# Which side chains suit the Head-to-tail stopper?

The surface of the Head-to-tail stopper that this binder covers is mostly helical: a patch of hydrophobic side chains bordered by charged ones, with a strand and a loop nearby. The binder is an 80-residue miniprotein. All structures and binding effects described here come from computation, and none is a laboratory measurement.

Target sequence: MSDQLTVVIYHNRSRDNFRGYQDDHRLVRVFDYQTKLRSPEAICEHAFMVFNAPEETLEIDDFLLAVGYRERELRSLSVGDVVVIGETAWACDRIGWKHVRLTAEQVTP

Starting binder sequence: MPRRYIFTVERIVENGKVSYKHSAKVKPDASVEEQRESYIALLRAMIEAGKDFENIEEGLRFLAEQIGIDYDEVMREAKQ

A model of the two together, with the target as the first chain:
């Protein structure tokens, strides 16, 4: 069995997302990938780095993730967006990450 | 306008240990053939290093598509 975790990236589409994640914000699933990282903090920090850094500065594995993400015309991972790791969700805050609970009403297909 | 990439592999020897550094540079004036040759070199280096392709193959295929080369063809060449 692979010991990798599935990471799912949600973009926040609410107009006030710049103020930080709110429980009534609208989210869209935009990307997913696998990671060998184990801790939620490490996974979230890595995701933020990969989806914000210039892709040519990244090691090849991360470069491939970044290219896949950006060539789909996705904006950089930003405050208010959510990273889901298995069954747990983590909202990008101005300082760090906040554990949150998503509802079906928030997710737009 | 698709980005054009040149891939490089640097072989590093430190304290008797060999390692490889893989990188990509944006080079707007690179030809498709220059990109193709550098991509084959990248693939060869990863194969030589014993890299597991399971989780990166989708990304490698996507990249090949973006730069206009046939992934299966260049992988076949890289394995020769």
């Amino acid at each position: 069995m692979s010991d990798q975790l599935t990471v799912v990236i949600y973009h926040n589409r609410s107009r006030d997302n710049f103020r930080g994640y709110q429980d009534d914000h609208r989210l869209v699933r935009v990307f997913d990938y696998q990671t060998k990282l184990r801790s939620p903090e490490a996974i979230c920090e890595h995701a933020f780095m990969v989806f914000n850094a210039p892709e040519e500065t990244l090691e090849i594995d991360d470069f491939l993730l970044a290219v896949g993400y950006r060539e789909r015309e996705l904006r950089s991972l930003s405050v208010g967006d959510v990273v889901v790791i298995g069954e747990t969700a983590w909202a990008c805050d101005r300082i760090g990450w906040k554990h949150v609970r998503l509802t079906a009403e928030q997710v737009t297909p | 306008m698709p980005r054009r990439y040149i891939f490089t592999v640097e072989r590093i020897v430190e304290n008797g240990k060999v390692s490889y550094k893989h990188s990509a540079k944006v080079k707007p004036d690179a030809s498709v053939e220059e990109q193709r040759e550098s991509y084959i070199a990248l693939l060869r280096a990863m194969i030589e290093a014993g890299k597991d392709f399971e989780n990166i193959e989708e990304g490698l295929r996507f990249l090949a598509e973006q730069i206009g080369i046939d992934y299966d063809e260049v992988m076949r060449e890289a394995k020769q």

At the start, the binder's strands lie against target Ile60 and Phe63, while its second helix covers target Phe63, Leu64, Val67, Gly68 and Glu71. Each mutant is made from the running best and compared with it.

## 1. F62Y

Binder Phe62, in the second helix, rests on target Val67, Gly68 and Glu71. What happens when F62Y adds a hydroxyl to its ring?

Result: The mutant scores below the starting design, which remains the running best. No reliable bound structure emerges, so the cause is uncertain, though a hydroxyl may be costly to bury here.

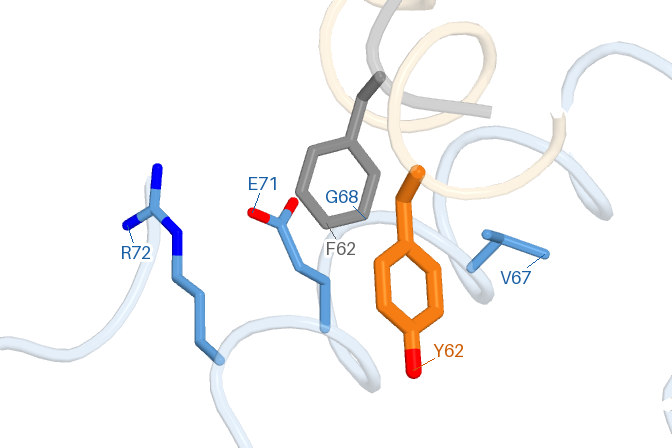
F62Y with target Val67, Gly68, Glu71 and Arg72, showing the old side chain in gray, the new one in orange and target residues in blue. Each close-up shows one of several predicted models, with close polar atoms joined by dashes; the description keeps to bonds found in a majority of the models.

## 2. R3W and H22M

Binder Arg3, in a loop, forms a salt bridge with target Glu55, and binder His22, in the second strand, touches target Ile60. How do R3W and H22M fare together?

Result: The pair is predicted to boost binding and joins the running best. Met22 keeps the contact with target Ile60, while Trp3 finds no steady partner. The binder shifts: among other changes, its Met46 meets target Leu64, and its Asn55 moves a hydrogen bond from target Gln4 to the backbone of target Gln34. Methionine may suit a nonpolar neighbor better than histidine does, but neither replacement can be credited alone.

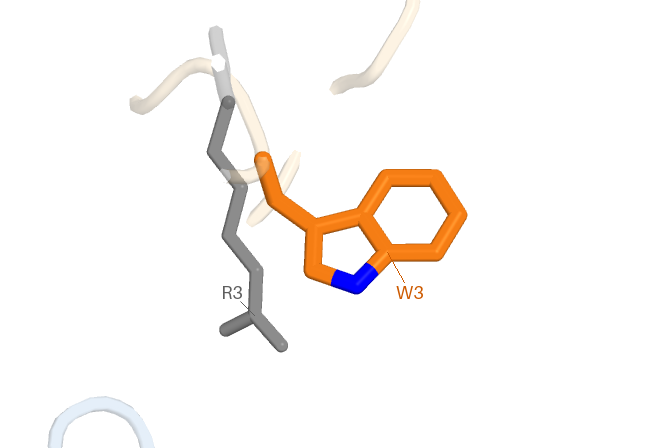
R3W, with the old binder laid onto the new pose and no target residue close enough to draw.

## 3. D52L

Binder Asp52 sits in a loop and only grazes target Gln4. What comes of D52L, which trades its charge for a hydrocarbon of similar shape?

Result: The calculation strongly disfavors it, and Asp52 stays. The mutant cannot be placed on the target with confidence. So faint a contact hardly explains the drop; perhaps aspartate helps shape the loop.

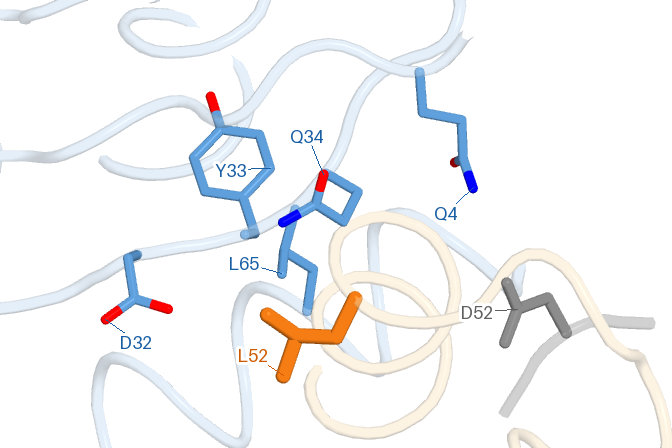
D52L laid onto the earlier design's pose, with target Gln4, Asp32, Tyr33, Gln34 and Leu65.

## 4. L63I and A64L

In the second helix, binder Leu63 lies against target Phe63 and Val67, while binder Ala64 has no lasting target contact. What do L63I and A64L do in combination?

Result: This mutant is expected to be a much weaker binder and is set aside. It has no dependable bound structure, and this comparison alone cannot say which replacement is responsible.

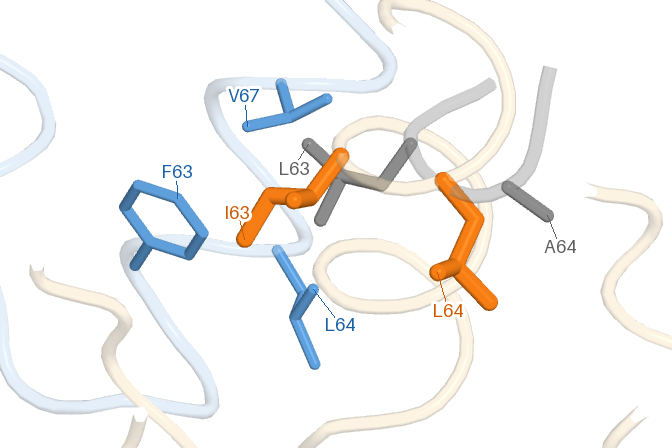
L63I and A64L laid onto the earlier design's pose, with target Phe63, Leu64 and Val67.

## 5. L63I

What about L63I alone, which moves the branch point of the binder side chain facing target Phe63 and Val67?

Result: It scores far above the running best and takes its place. Ile63 touches the same target residues, binder Phe7 gains target Ile60, and binder Met46 eases off target Leu64. Isoleucine's shape may seat the binder better on the hydrophobic patch. The comparison also points to A64L as the liability in the previous mutant, possibly through crowding within the binder.

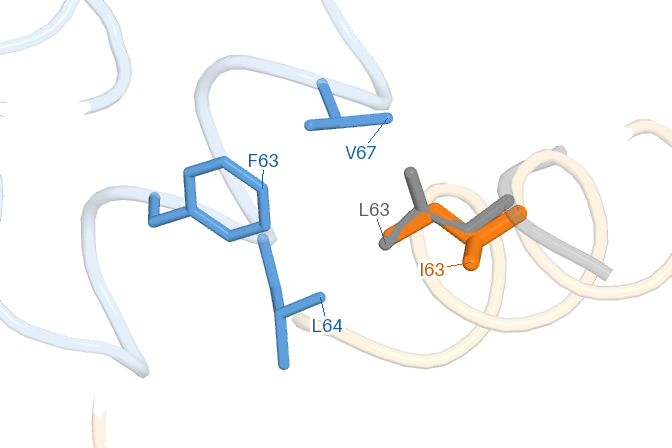
L63I with target Phe63, Leu64 and Val67.

## 6. D52L

In the new running best, binder Asp52 forms a hydrogen bond with target Gln4. How does D52L fare in this setting?

Result: It is predicted to diminish binding sharply, again leaving the binder's placement unresolved, so Asp52 remains. Leucine cannot make that hydrogen bond, but it also fares badly when the contact is faint, which suggests a broader need for a polar residue here.

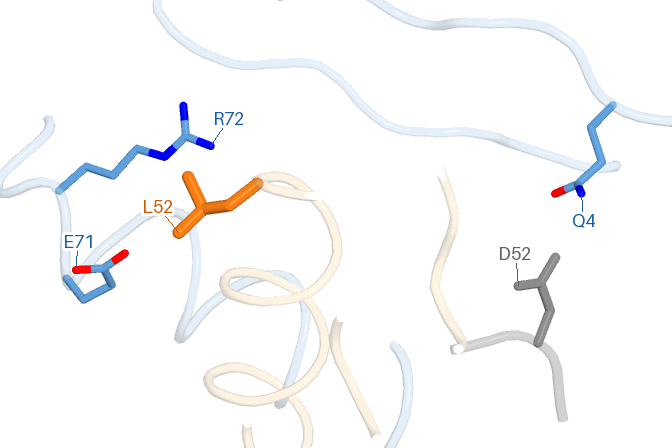
D52L laid onto the earlier design's pose, with target Gln4, Glu71 and Arg72.

## 7. N55G

Binder Asn55, in the same loop, leans on target Gln34 and hydrogen-bonds to its backbone. What follows when N55G removes the side chain?

Result: The mutant scores far below the running best and is dropped. Gly55 has no steady target contact, the binder shifts, and its Glu58 leaves target Gly68 and Glu71. The amide probably anchors the loop to the target's strand, and glycine may add unhelpful flexibility.

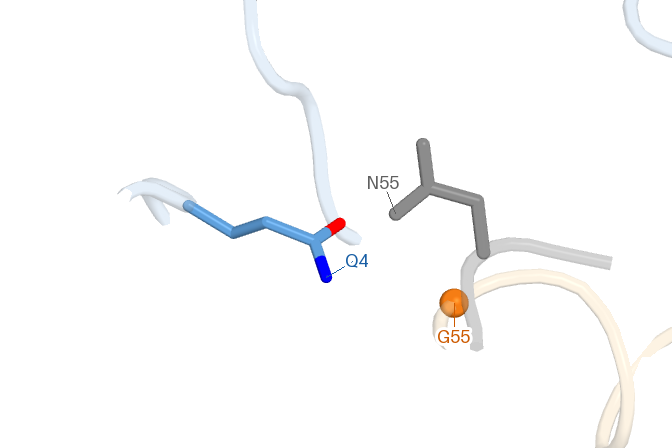
N55G with target Gln4, the old binder laid onto the new pose.

## 8. A24G

Binder Ala24, in the second strand, touches target Phe63. What is the effect of deleting its methyl group with A24G?

Result: A weaker binder is expected, so Ala24 is retained. Gly24 makes a backbone hydrogen bond with target Leu58, but both it and binder Ile63 lose target Phe63. The new bond apparently cannot repay the lost packing, and glycine tends to destabilize strands.

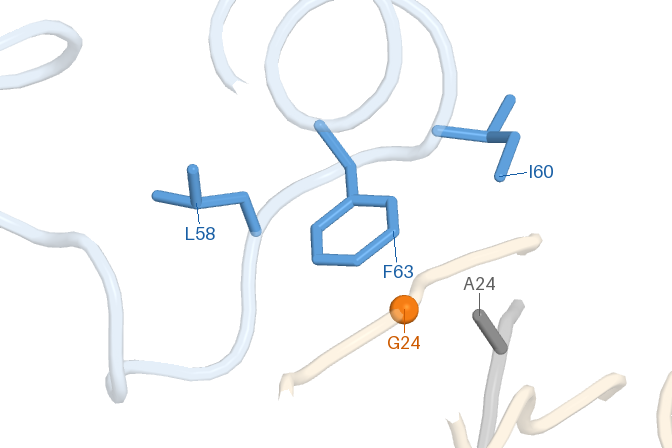
A24G with target Leu58, Ile60 and Phe63.

## 9. S23F

Binder Ser23, on the same strand, just brushes target Ile60. What does a large aromatic ring, introduced by S23F, do here?

Result: The replacement is heavily disfavored by the calculation and is not kept. Phe23 only skims target Leu58 and Ile60, adding bulk with little packing. The contacts do not explain so large a penalty.

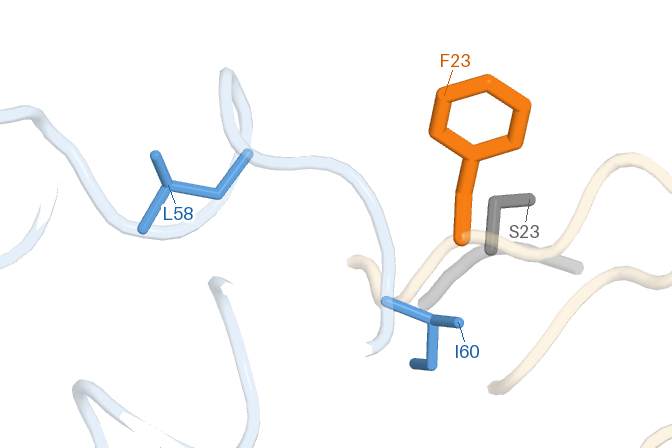
S23F with target Leu58 and Ile60.

## 10. G59P

Binder Gly59, in the second helix, lies at the edge of contact with target Leu64, Val67 and Gly68. How does G59P compare?

Result: It scores below the running best, and Gly59 stays. Pro59 presses on target Leu64 and Val67, but the binder shifts, gaining backbone hydrogen bonds along its second strand while its Asn55 loses target Gln34. That lost anchor, or proline's strain on the helix, may outweigh the gains.

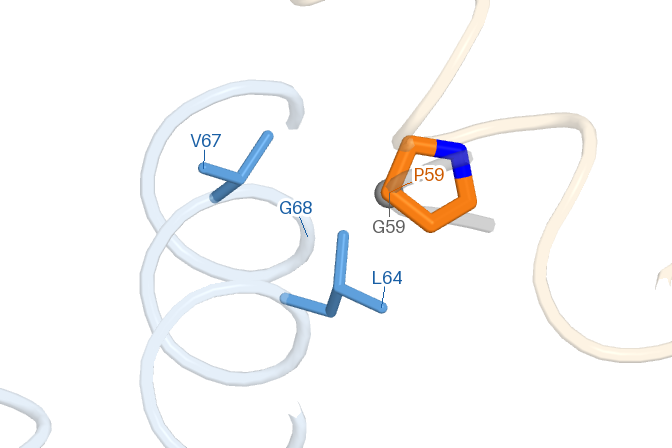
G59P with target Leu64, Val67 and Gly68.

## 11. L60V

Binder Leu60, also in the second helix, sits against target Leu64. What happens when L60V shortens it?

Result: Predicted binding is greatly diminished, so Leu60 is kept. Val60 still reaches target Leu64, but neighboring contacts rearrange, and binder Ile63 loses target Val67. Valine probably fills the space less well, and it is less suited to helices than leucine.

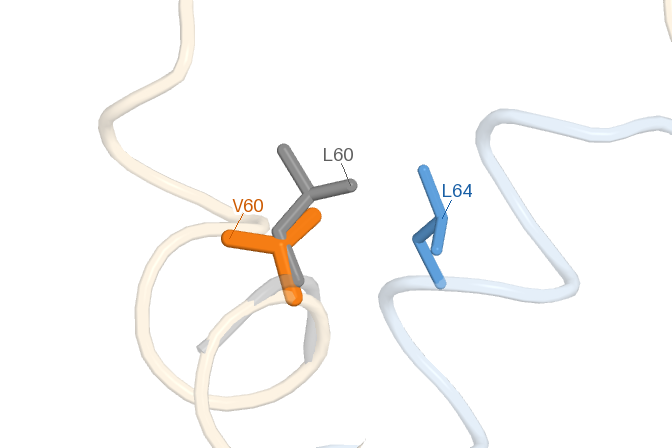
L60V with target Leu64.

## 12. E58Q

Binder Glu58, in the second helix, touches target Gly68, lies against the like-charged target Glu71 and forms a salt bridge with target Arg72. What is the net effect of neutralizing it with E58Q?

Result: The calculation disfavors the change, and Glu58 remains. Gln58 keeps only a hydrogen bond to target Arg72. The salt bridge and packing seem to be worth more than relief from the repulsion.

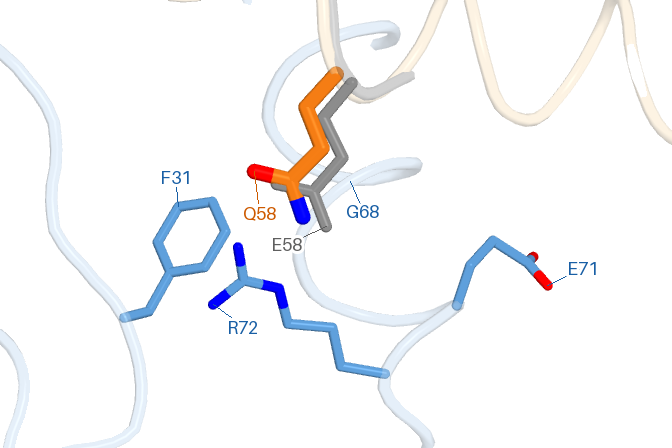
E58Q with target Phe31, Gly68, Glu71 and Arg72.

## 13. R76K

Binder Arg76, in the third helix, makes no steady contact with the target. Does R76K alter the prediction?

Result: The mutant scores about level with the running best, which keeps Arg76. Lys76 is likewise out of contact, although binder Ile63 slips off target Phe63. Exchanging positive side chains away from the interface probably matters little.

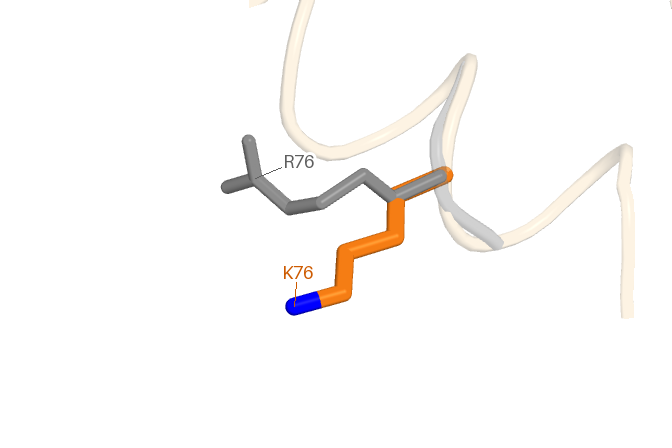
R76K, with no target residue close enough to draw.

## 14. L42N and E58Y

Binder Leu42, in the first helix, contacts target Ile60, while binder Glu58 meets target Gly68, Glu71 and Arg72. How do L42N and E58Y perform together?

Result: A far weaker binder is expected, and neither replacement is kept. Asn42 scarcely reaches target Ile60. Tyr58 rests on target Gly68 and Glu71 and hydrogen-bonds to the latter, but the salt bridge is gone. The loss of hydrophobic packing, of charge pairing or of both could be responsible.

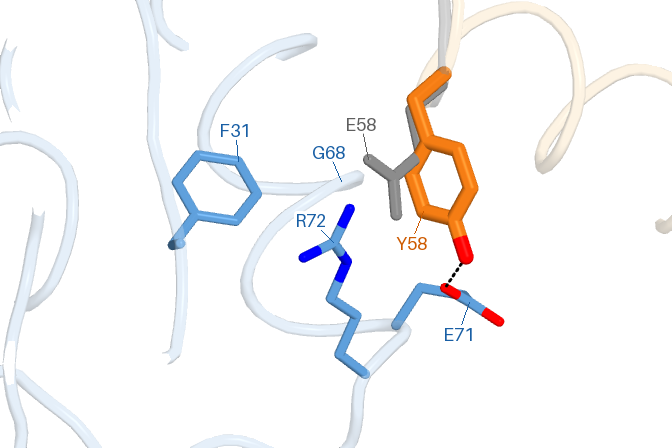
E58Y with target Phe31, Gly68, Glu71 and Arg72.

## 15. M46Q

Binder Met46, in the first helix, now touches target Leu64 only lightly. What comes of making it polar with M46Q?

Result: The replacement is predicted to diminish binding, so Met46 stays. Gln46 forms a hydrogen bond with target Asp61, while binder Ile63 loses target Phe63. Beside a hydrophobic patch, one hydrogen bond may not repay the cost of stripping water from an amide.

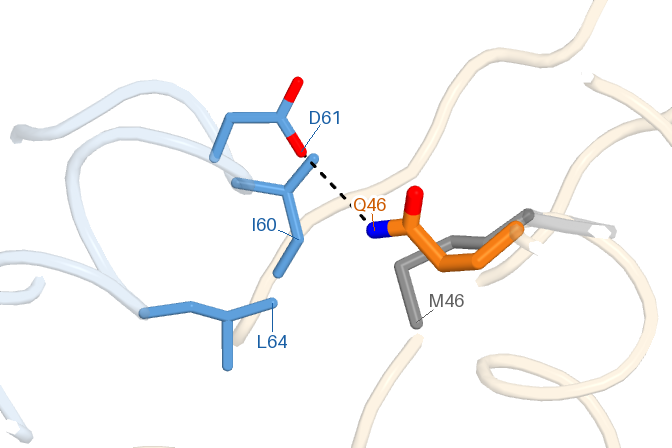
M46Q with target Ile60, Asp61 and Leu64.

## 16. E54T

Binder Glu54, a loop residue, lies against target Gln34. How does the shorter, uncharged side chain of E54T fare?

Result: It is favored by the calculation and enters the running best. Thr54 only grazes target Gln34, and binder Trp3 gains target Phe63 as binder Ile63 loses it. These contacts offer no clear explanation, though threonine may suit the loop's conformation.

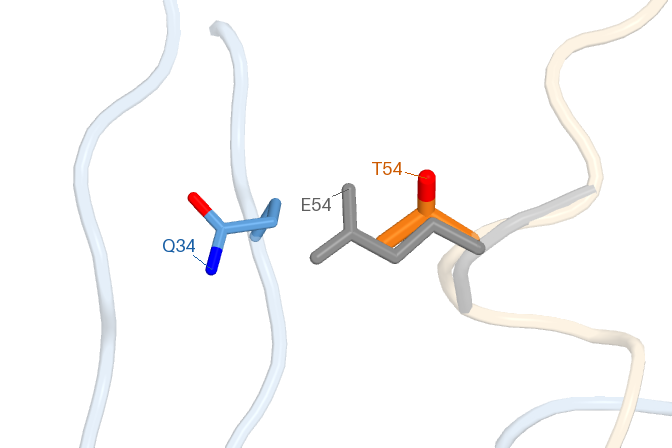
E54T with target Gln34.

## 17. D52N

Binder Asp52 still hydrogen-bonds to target Gln4. What happens when D52N turns its carboxylate into an amide?

Result: Predicted binding is essentially unchanged, and the running best keeps Asp52. Asn52 makes only slight contact with target Gln4. Taken with the leucine mutants, this suggests that a small polar side chain matters more than the charge or that particular bond.

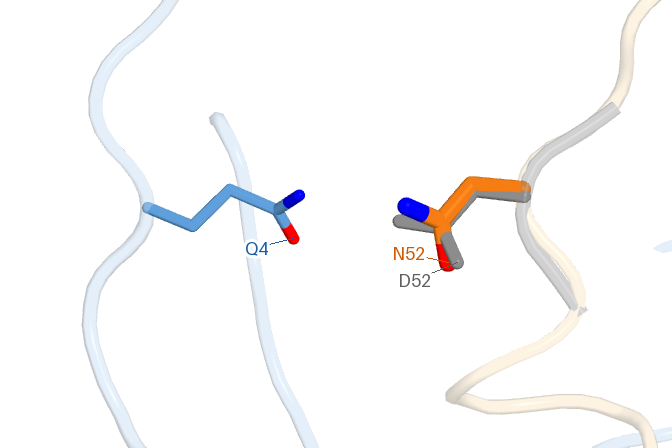
D52N with target Gln4.

## What does this target want from a binder?

The best design overall carries R3W, H22M, E54T and L63I. It scores far above the start, and its interface is predicted with confidence.

Final binder sequence: MPWRYIFTVERIVENGKVSYKMSAKVKPDASVEEQRESYIALLRAMIEAGKDFTNIEEGLRFIAEQIGIDYDEVMREAKQ

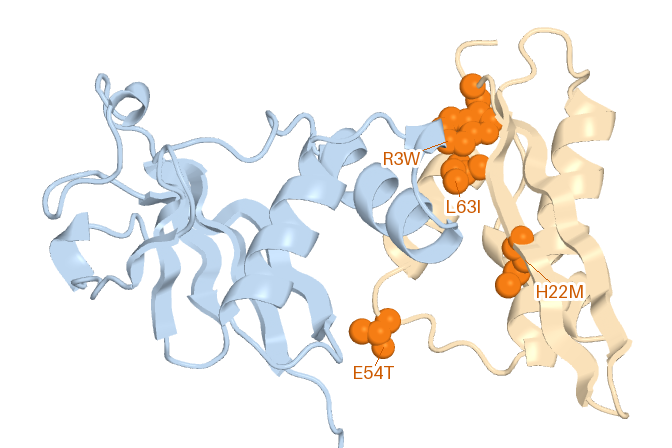
The whole final complex, with the target pale blue, the binder pale orange and side chains that differ from the start as orange spheres.

The predictions favor a close hydrophobic cover over target Ile60, Phe63, Leu64 and Val67. Binder Phe7, Met22 and Leu42 meet target Ile60, while binder Trp3, Tyr5, Phe7 and Ala24 gather around target Phe63. Binder Met46, Ile56 and Leu60 cover target Leu64, and binder Trp3, Phe62 and Ile63 reach target Val67. The exact side chain counts in the binder's second helix, where the calculation prefers isoleucine to leucine at 63, leucine to valine at 60, and phenylalanine to tyrosine at 62.

Around that patch, the favored design pairs binder Glu58 with target Arg72 and binder Lys51 with target Asp61. It also has hydrogen bonds from binder Tyr5 to target Glu55 and from binder Asn55 to the backbone of target Gln34. In the binder's loop, the predictions favor aspartate or asparagine at 52 and threonine over glutamate at 54.

The binder changes they advise against are glycine at 24 or 55, proline at 59, a neutral amide at 46 or 58, and bulky hydrophobic side chains at 23, 52 and probably 64. An added hydrogen bond does not ensure better predicted binding when existing packing or an anchoring contact is lost along with it.